# Substitutions in an antibody Fv modelled against a DUF2867 protein

The target was a DUF2867 domain-containing protein from Actinomycetes.

Target sequence: MTQEPAHLDDHHVLIHASRDRVWQAVLEQSEKILRRGKPLAWILGANPPNGFAVTAEEPHHRLDLAGRHRFATYLLRFELTAAPEQGGSTVLVARSYANFHGLTGHAYRAALIASGGHVAVVRLMLRAVRTAATAR

Starting Fv, numbered sequentially along each chain (prefixed H: and L:, with target residues unprefixed): VH: QVQLVQSGAEVKKPGSSVKVSCKASGGTLSNMPAHWVRQAPGQGLEWIGRINDIIDTTNYNQKFKGRATITADKSTSTAYMELSSLRSEDTAVYYCARYKSPFGKDNSYWGQGTLVTVSS VL: QIQLTQSPSSLSASVGDRVTITCSASSSVNLIYWYQQKPGKAPKAWIYYTDKLASGVPSRFSGSGSGTDYTLTISSLQPEDFATYYCQQQGRSTDTFGGGTKVEIK

Predicted starting complex, target first:
Amino acid sequence: MTQEPAHLDDHHVLIHASRDRVWQAVLEQSEKILRRGKPLAWILGANPPNGFAVTAEEPHHRLDLAGRHRFATYLLRFELTAAPEQGGSTVLVARSYANFHGLTGHAYRAALIASGGHVAVVRLMLRAVRTAATAR
Amino acid sequence: QVQLVQSGAEVKKPGSSVKVSCKASGGTLSNMPAHWVRQAPGQGLEWIGRINDIIDTTNYNQKFKGRATITADKSTSTAYMELSSLRSEDTAVYYCARYKSPFGKDNSYWGQGTLVTVSS
Amino acid sequence: QIQLTQSPSSLSASVGDRVTITCSASSSVNLIYWYQQKPGKAPKAWIYYTDKLASGVPSRFSGSGSGTDYTLTISSLQPEDFATYYCQQQGRSTDTFGGGTKVEIK
């Protein structure tokens, strides 16, 4: 029984905005991810062709983006929780999961991790959400 | 036009298995998780399980673990549910459904249902 | 697994009546979904995210609730509202339906 791709890492950010505003920012940034991934996703043989599809949604709590390409099956999970008694604040966690396919997939993983590209992209996305959620 | 089309009605004997298919048409519908729900005559809805065929993840109602197997064929946008060791109480209409509400819109699609009758 | 208990299991009411159906969860849930089903037909999405009407659902329907207690209300019952209504929770690993409430028009 397969539950999810293997856990890769977690990253979080504290955002001084309501859960509703953070949720809307997550949706906005996720739509950009869906749009942005198209050319590279095509080269890598992605399904869906855009690179990601929404595969689960619990409004104000969780959004799952999943996809598959030549080298990996992947899931990016955004989770929102209220900060304990920091009224009006939200903790946003990005959880990454991936199964890498065969020797070439593991080589791809090694390059992605060694370059620092995965962590940089995830943290950039978290910062983009924070910026969008706190903007006037 | 978005549709879920299921395989036809079946009559089965106790102890046998049944495999119901559900083909999605309409583009991106195949990216939504496929769910299986049954309804015995005069009874309520009972969730059997689901498959997320993008990441090959399945989840089952504990009642059906060991008997139900949900699979998908990505190339044909078809989901399948197989129920083994059939009993008379498995007589029901079996529905496939794809439901989620991404970005604030409702998207719920249901197949026409497949009657499975288990009798000796 | 979360269990959902609907009440009442059936009811009869007159056109124009206000009808309230309840759905109680065995533990706290974030959202409840409601489906309408007419005899011989597949269920139809009716209310999603607890209080949002599915496409084409008349404004006389409303949903509310939080935690373990949720309701579907019909403010002025119409003849076409004869159906069975099911609540549903969609969880991380499992989904659950309530037992259903059959609404009959006198």
């Amino acid at each position: 029984m397969t539950q999810e791709p293997a856990h890769l890492d977690d990253h979080h950010v504290l955002i001084h905005a309501s859960r509703d505003r953070v949720w809307q920012a997550v949706l906005e940034q996720s739509e950009k991810i869906l749009r942005r991934g198209k050319p590279l996703a095509w080269i890598l043989g992605a399904n869906p062709p855009n690179g990601f599809a929404v595969t689960a949604e619990e409004p104000h709590h969780r959004l799952d983006l999943a996809g598959r390409h030549r080298f990996a099956t992947y899931l990016l999970r955004f989770e929102l929780t209220a900060a304990p008694e920091q009224g009006g604040s939200t903790v946003l966690v990005a959880r990454s999961y991936a199964n890498f396919h065969g020797l070439t997939g593991h080589a791809y993983r090694a390059a992605l991790i060694a370059s620092g590209g995965h962590v940089a992209v995830v943290r950039l996305m978290l910062r983009a959400v924070r910026t969008a959620a706190t903007a006037r | 036009q978005v549709q879920l089309v299921q395989s036809g009605a079946e009559v089965k004997k106790p102890g046998s298995s049944v495999k119901v298919s559900c083909k999605a048409s309409g583009g991106t519908l195949s990216n939504m998780p496929a769910h299986w729900v049954r309804q015995a005559p005069g009874q309520g809805l009972e969730w059997i399980g689901r498959i997320n065929d993008i990441i090959d993840t399945t989840n089952y109602n504990q009642k059906f673990k060991g008997r139900a197997t949900i699979t998908a064929d990505k190339s044909t946008s078809t989901a399948y549910m197989e129920l083994s060791s059939l009993r008379s109480e498995d007589t029901a209409v079996y529905y496939c459904a794809r439901y989620k509400s991404p970005f604030g819109k409702d998207n719920s699609y249901w197949g026409q249902g497949t009657l499975v009758t288990v009798s000796s | 697994q979360i269990q959902l208990t609907q009440s009442p299991s059936s009811l009869s009411a007159s056109v124009g009546d206000r009808v309230t159906i309840t759905c109680s969860a065995s533990s706290s849930v974030n959202l409840i979904y409601w489906y309408q089903q007419k005899p011989g037909k597949a269920p139809k999405a009716w209310i999603y995210y607890t209080d949002k009407l599915a496409s084409g659902v008349p404004s006389r329907f409303s949903g509310s609730g939080s935690g373990t207690d949720y309701t579907l209300t019909i403010s002025s019952l119409q003849p076409e509202d004869f159906a069975t209504y099911y609540c549903q929770q969609q969880g991380r690993s499992t989904d659950t339906f309530g037992g259903g409430t059959k609404v009959e028009i006198k």

Every structure and every effect on binding described here was predicted by computation, and none was measured.

## The heavy- and light-chain loops

If L:Y49I was made in the starting design, which served as the initial baseline, binding was predicted to be poorer. The substitution replaced an aromatic ring and its hydroxyl in CDR-L2 with a branched aliphatic side chain. Neither Fv could be placed on the target with confidence, so contacts could not explain the difference, and the tyrosine was retained.

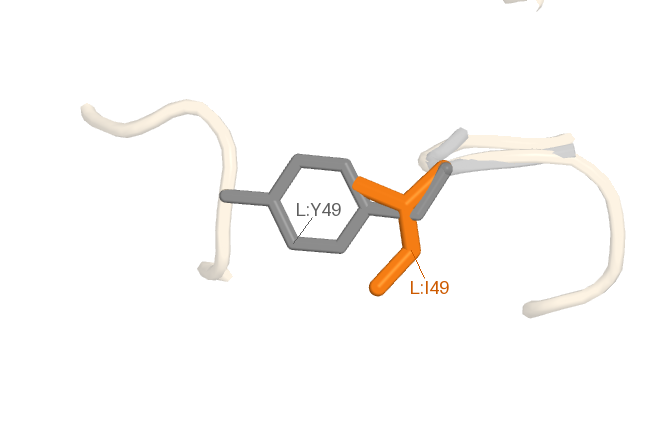
L:Y49I, with the old binder laid onto the new pose, the old side chain in gray and the new in orange; target residues, blue in the close-ups, are too distant to appear here. Each close-up shows one of several predicted models, with close polar atoms joined by dashes; the text goes by what most predictions agree on, which may be fewer bonds.

In the event of H:I54S+H:N59S, affinity was expected to decrease. Both substitutions put a small polar residue in CDR-H2, one in place of a hydrophobic side chain and the other in place of an amide. The loss of nonpolar surface may have mattered, but no reliable pose supported that inference, and the pair was dropped.

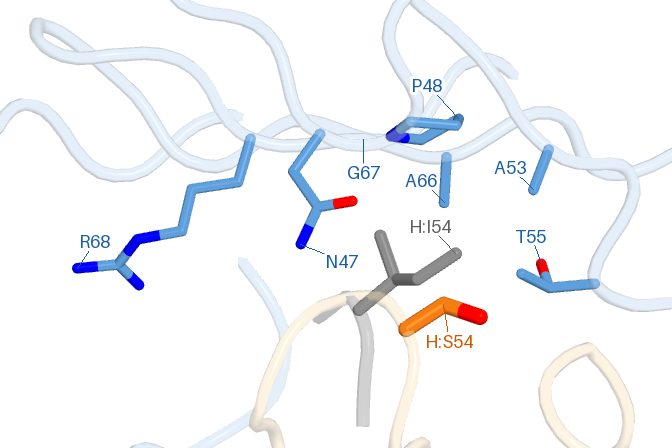
H:I54S among target residues N47, P48, A53, T55, A66, G67 and R68.

On the prediction for H:N59T+L:L31I, binding would be weaker than that of the baseline. These modest changes, in CDR-H2 and CDR-L1 respectively, each introduced a β-branched residue, which tends to restrict the backbone. The binding mode remained uncertain, and neither substitution could be singled out or was kept.

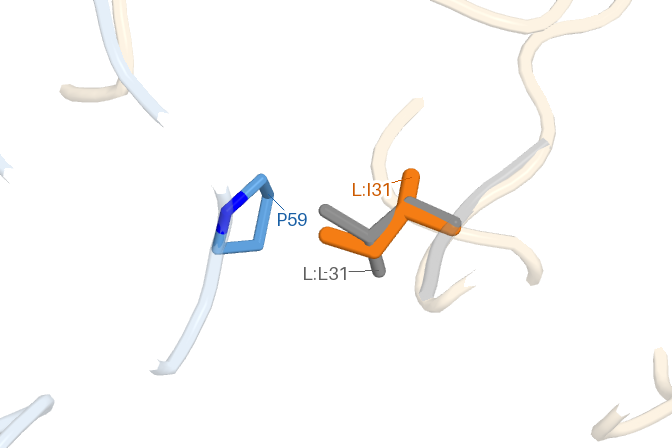
L:L31I beside target P59, with the old binder laid onto the new pose.

By the model's reckoning, the H:F103Y+L:N30T mutant was a weaker binder than the baseline. It added a hydroxyl to an aromatic ring in CDR-H3 and exchanged an amide for a β-branched alcohol in CDR-L1. With no dependable structure of either complex, the cause was unresolved, and the baseline stood.

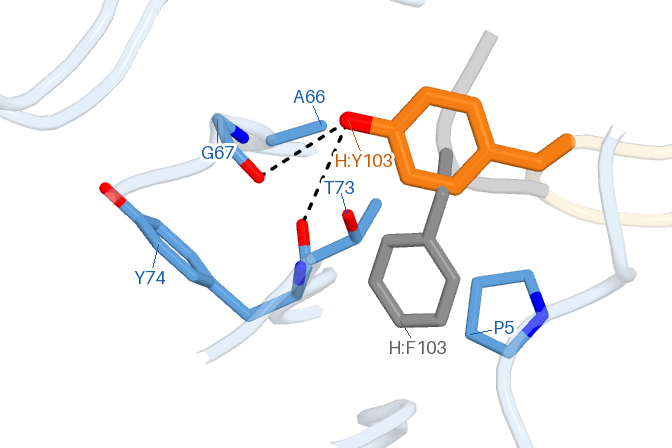
H:F103Y with target P5, A66, G67, T73 and Y74, the old binder being superposed on the new pose.

Relative to the baseline, H:N59G+H:F103I seemed in the calculation to disfavor complex formation. Glycine removed a side chain from CDR-H2 and may have loosened the loop, while isoleucine made H:103 aliphatic and β-branched. This mutant also lacked a trustworthy pose, and its rejection said little about either residue alone.

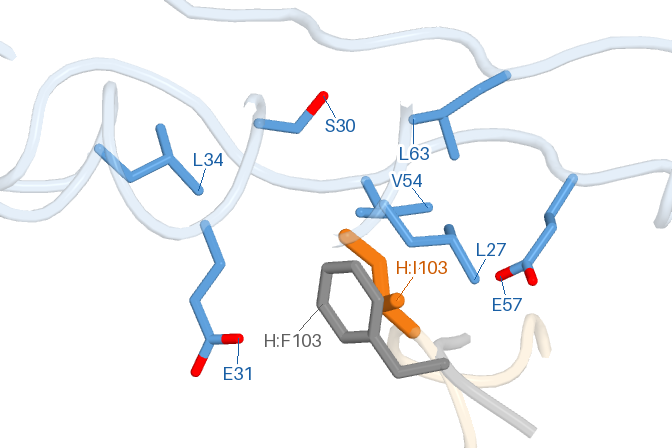
H:F103I with target L27, S30, E31, L34, V54, E57 and L63.

For this Fv, H:T57I+H:G104R was predicted to hinder binding. The first substitution removed a hydroxyl from CDR-H2, and the second put a long, charged side chain in CDR-H3. Glycine permits backbone conformations that arginine adopts poorly, which offered a possible reason, although the placement was too uncertain to check it. The pair was set aside.

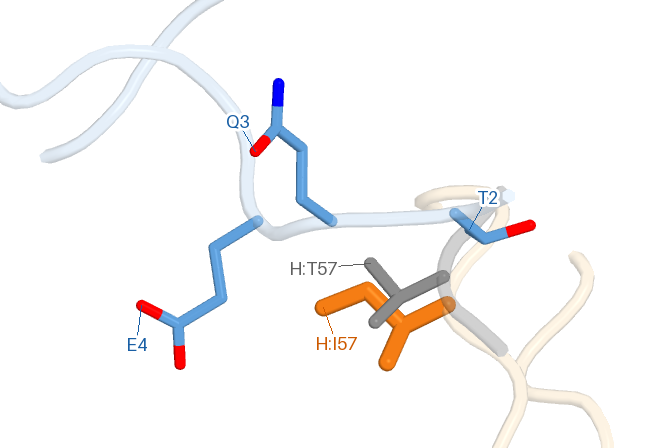
H:T57I next to target T2, Q3 and E4.

If H:N59Y+L:R92S was introduced, modelled binding was again poorer. The mutant gained an aromatic ring in CDR-H2 and lost a positive charge from CDR-L3, still without a well-defined complex, and the starting design remained the baseline. Serine, threonine, glycine and tyrosine at H:59 had each appeared in a lower-ranked mutant, but always beside another substitution, so a requirement for asparagine was not established.

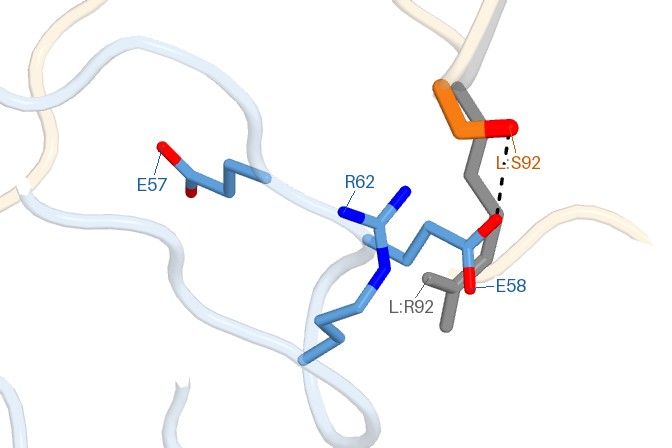
L:R92S with target E57, E58 and R62, the old binder being laid onto the new pose.

## CDR-H3 and the surrounding loops

In the event of H:S101Y, affinity was expected to increase. The serine had no assignable contacts, since the starting pose was uncertain, whereas the mutant adopted a credible pose in which this CDR-H3 tyrosine lay against target strand residues V54, T55, A56 and E57. An aromatic ring can cover much more of a strand's surface than serine can, and this probably helped to locate the Fv. As the only change, H:S101Y accounted for the gain, and it entered the baseline.

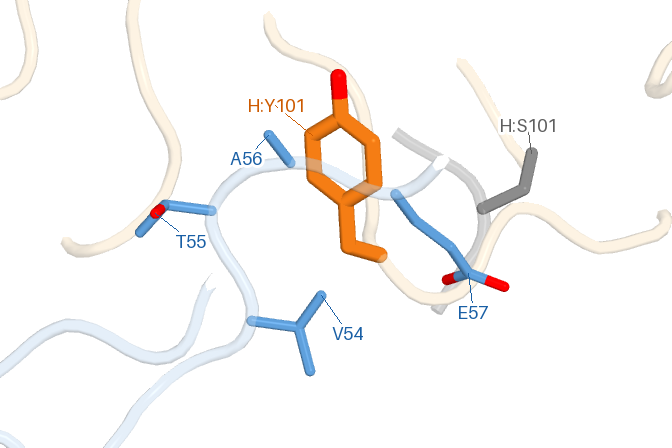
H:S101Y against target V54, T55, A56 and E57, with the old binder laid onto the new pose.

On the prediction for H:I55V+H:T58D, binding would be far weaker than that of the new baseline. In CDR-H2, H:I55 had rested against P5 and A66, and H:T58 against the target's first residue, M1. After the substitutions the Fv could no longer be placed reliably. Valine may have been too short to maintain the nonpolar contact, or aspartate may have brought an unwelcome charge, but the two effects were not separated. Neither was carried forward.

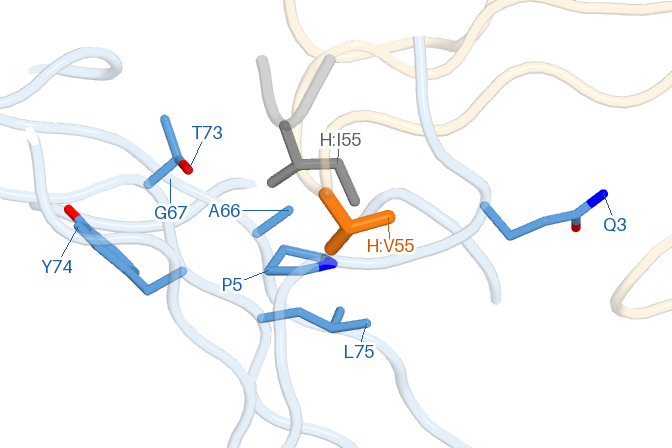
H:I55V near target P5, A66, G67 and T73, with the mutant laid onto the earlier design's pose.

By the model's reckoning, the L:R92W mutant was a much weaker binder than the baseline. The CDR-L3 arginine had formed a salt bridge with E79 and lain against R62, despite the nearby positive charges of R62 and R77. With tryptophan, the pose as a whole became uncertain. Any relief of repulsion was apparently outweighed by the loss of the salt bridge or by the difficulty of fitting a rigid indole among charged side chains, and arginine stayed.

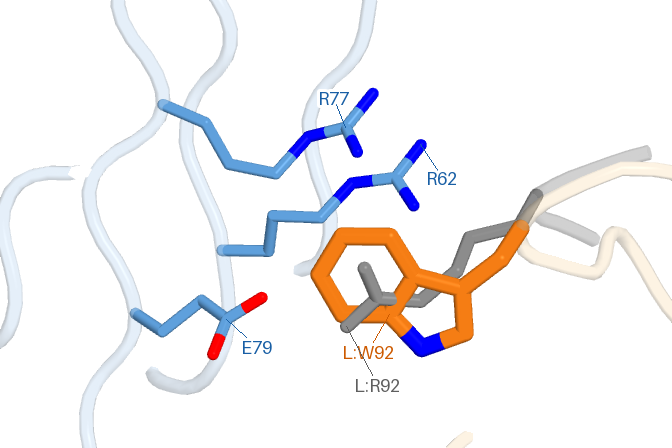
L:R92W with target R62, R77 and E79.

Relative to the baseline, H:F103L+H:D106F appeared in the model to favor complex formation strongly. H:F103 had only grazed E57, but the leucine nestled against helix residues L27, S30, E31 and L34 and strand residues V54 and L63. The backbone of neighboring H:G104 gained a hydrogen bond to E57, while H:T58 lost its contact with M1. Position H:106 made no persistent contact as either aspartate or phenylalanine.

The contacts suggested that leucine fitted a largely hydrophobic pocket between helix and strands, which the larger, flat phenyl ring had not occupied. An indirect effect of H:D106F on the shape or charge of CDR-H3 could not be excluded, however. Both substitutions joined the baseline.

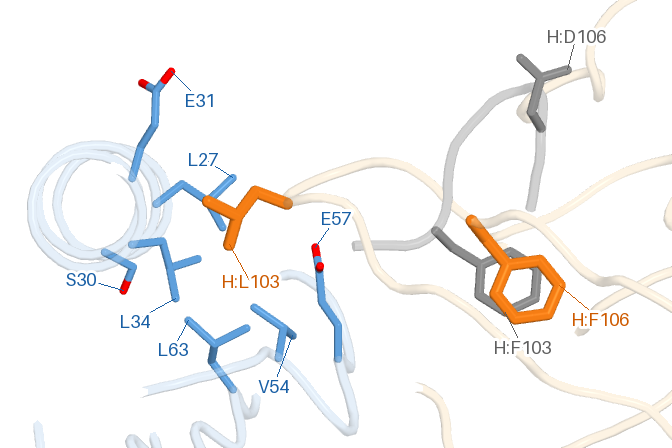
H:F103L+H:D106F with target L27, S30, E31, L34, V54, E57 and L63, the old binder being laid onto the new pose.

For this binder, H:Y101N+H:L103V was predicted to hinder binding severely. Where the tyrosine had covered V54 through E57, asparagine merely brushed E57, and valine kept none of the leucine's pocket contacts. H:N52 also ceased to pack against T55. Both replacements were smaller, and they probably lacked the surface and reach needed at these sites, although their shares of the loss were unknown. The baseline kept tyrosine and leucine.

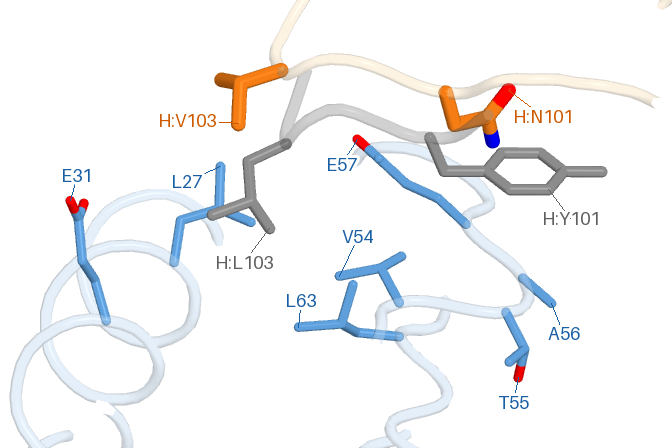
H:Y101N+H:L103V with target L27, E31, V54, T55, A56, E57 and L63.

## Contacts around E57 and the target's N terminus

If L:Y33N was made, predicted binding was comparable to that of the baseline. This CDR-L1 tyrosine had made only glancing contact with E57, and asparagine made no lasting contact at all. A ring so lightly engaged presumably contributed little to the interface. With no advantage to offer, the substitution was not adopted.

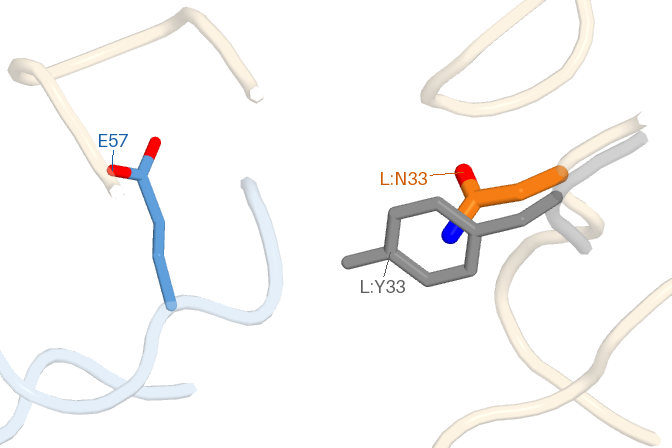
L:Y33N beside target E57.

In the event of H:T57L+L:L31N, affinity was expected to rise. H:T57 had lain along T2, Q3 and E4 near the target's N terminus, and the leucine retained Q3 and E4. L:L31 had packed against E58 and P59, which the asparagine only skimmed. Packing therefore diminished and did not explain the gain. One possibility was that a polar amide suited the surroundings of the acidic E58 better than a hydrophobic side chain did. The double mutant became the baseline.

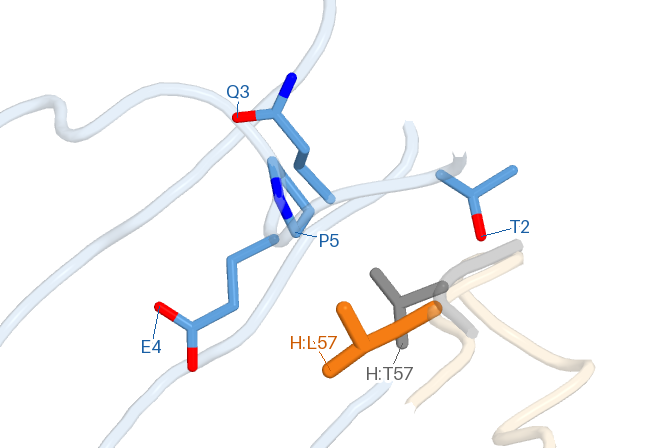
H:T57L alongside target T2, Q3, E4 and P5.

On the prediction for H:I54V+L:Y49R, binding would be much weaker. Valine at H:54 preserved the isoleucine's packing against A66 and G67 and its backbone hydrogen bond to R68, and it also touched T55. At L:49, arginine kept the tyrosine's contact with P59 but lost that with E57, and the hydrogen bond from the H:G104 backbone to E57 disappeared.

The added positive charge thus produced no salt bridge to the glutamate. The losses around E57, together with the earlier result for L:Y49I, pointed toward the light-chain substitution, although this mutant did not isolate it. Both changes were discarded.

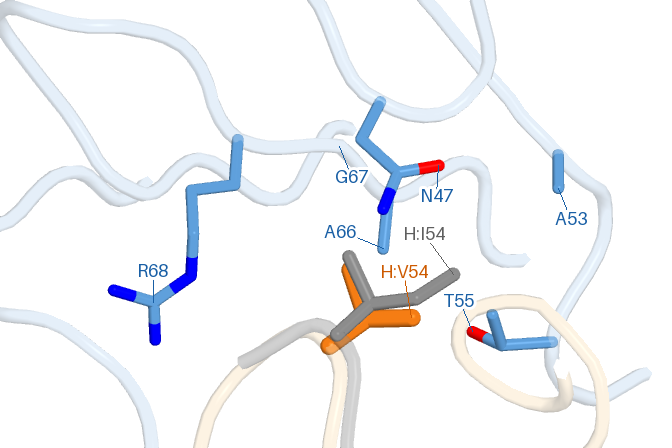
H:I54V with target N47, A53, T55, A66, G67 and R68.

By the model's reckoning, the H:L103D+H:K105F mutant bound far more weakly than the baseline. Aspartate held none of the leucine's contacts with the helix and strands, and phenylalanine lost the slight contact of H:K105 with E57. The disturbance spread: H:G104 lost its hydrogen bond to E57, L:Y49 exchanged packing against E57 for a hydrogen bond to it, and L:R92 no longer lay against R62. The cost of burying a carboxylate among hydrophobic residues and near E31 was a plausible cause, though removing the lysine may have contributed. The baseline was unchanged.

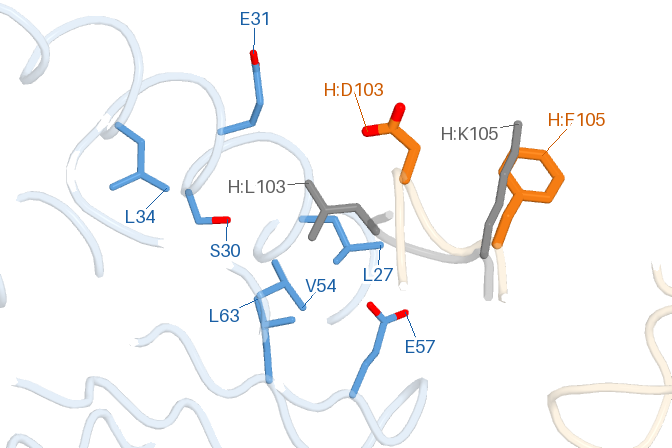
H:L103D+H:K105F with target L27, S30, E31, L34, V54, E57 and L63.

Relative to the baseline, the reversion H:L57T seemed to leave predicted complex formation essentially unaffected. Threonine contacted Q3 and E4 as leucine had, and a hydrogen bond between L:N30 and E58 was lost without evident cost. Because this mutant still carried L:L31N, it implied that the earlier gain from H:T57L+L:L31N came mainly from the light chain. Leucine remained in the baseline.

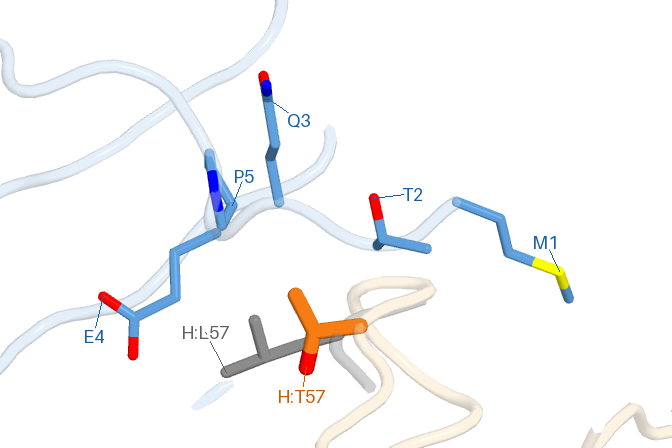
H:L57T with target M1, T2, Q3, E4 and P5.

## The interface as a whole

The best design carried H:T57L+H:S101Y+H:F103L+H:D106F+L:L31N. It was predicted to bind far better than the starting Fv, and its interface was modelled with confidence.

Final sequence: VH: QVQLVQSGAEVKKPGSSVKVSCKASGGTLSNMPAHWVRQAPGQGLEWIGRINDIIDLTNYNQKFKGRATITADKSTSTAYMELSSLRSEDTAVYYCARYKYPLGKFNSYWGQGTLVTVSS VL: QIQLTQSPSSLSASVGDRVTITCSASSSVNNIYWYQQKPGKAPKAWIYYTDKLASGVPSRFSGSGSGTDYTLTISSLQPEDFATYYCQQQGRSTDTFGGGTKVEIK

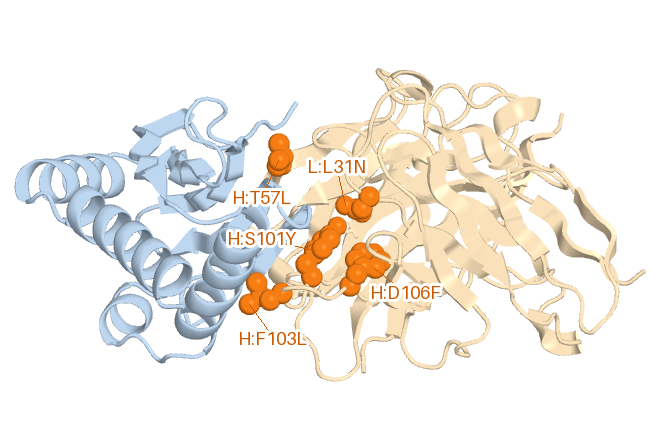
The whole final complex, with the target in pale blue, the binder in pale orange and the side chains that differ from the start as orange spheres.

The predictions favored an interface built around CDR-H3. They called for a broad aromatic side chain at H:101, where tyrosine covered the strand from V54 to E57, and for leucine at H:103, in the pocket formed by L27, S30, E31, L34, V54 and L63. Glycine at H:104 supplied a backbone hydrogen bond to E57. Hydrophobicity at H:103 was no guarantee of success, since designs with phenylalanine, isoleucine or valine there ranked lower, although every such comparison involved another substitution and isoleucine was tried only without H:Y101.

In CDR-H2, the favored design kept isoleucine at H:54 against A66 and G67, and at H:55 against P5 and T73. Polar contacts accompanied this packing, with hydrogen bonds from H:N52 to T55 and from H:T58 to T2, and a salt bridge from H:D56 to R68, which also lay near the like charge of framework residue H:K74. On the light chain, the predictions preferred tyrosine at L:49 against E57 and P59, arginine at L:92 paired with E79 and, by inference, a small polar residue at L:31, beside the hydrogen bonds from L:N30 to E58 and H61.

There was latitude at H:57, where threonine and leucine were interchangeable, and at L:33, which tolerated asparagine. The changes to avoid, on these predictions, were replacing L:Y49 or L:R92 and, on the less direct evidence of paired substitutions, shrinking H:Y101 and H:L103, placing a charge in the hydrophobic pocket, or shortening H:I55 while making H:58 acidic.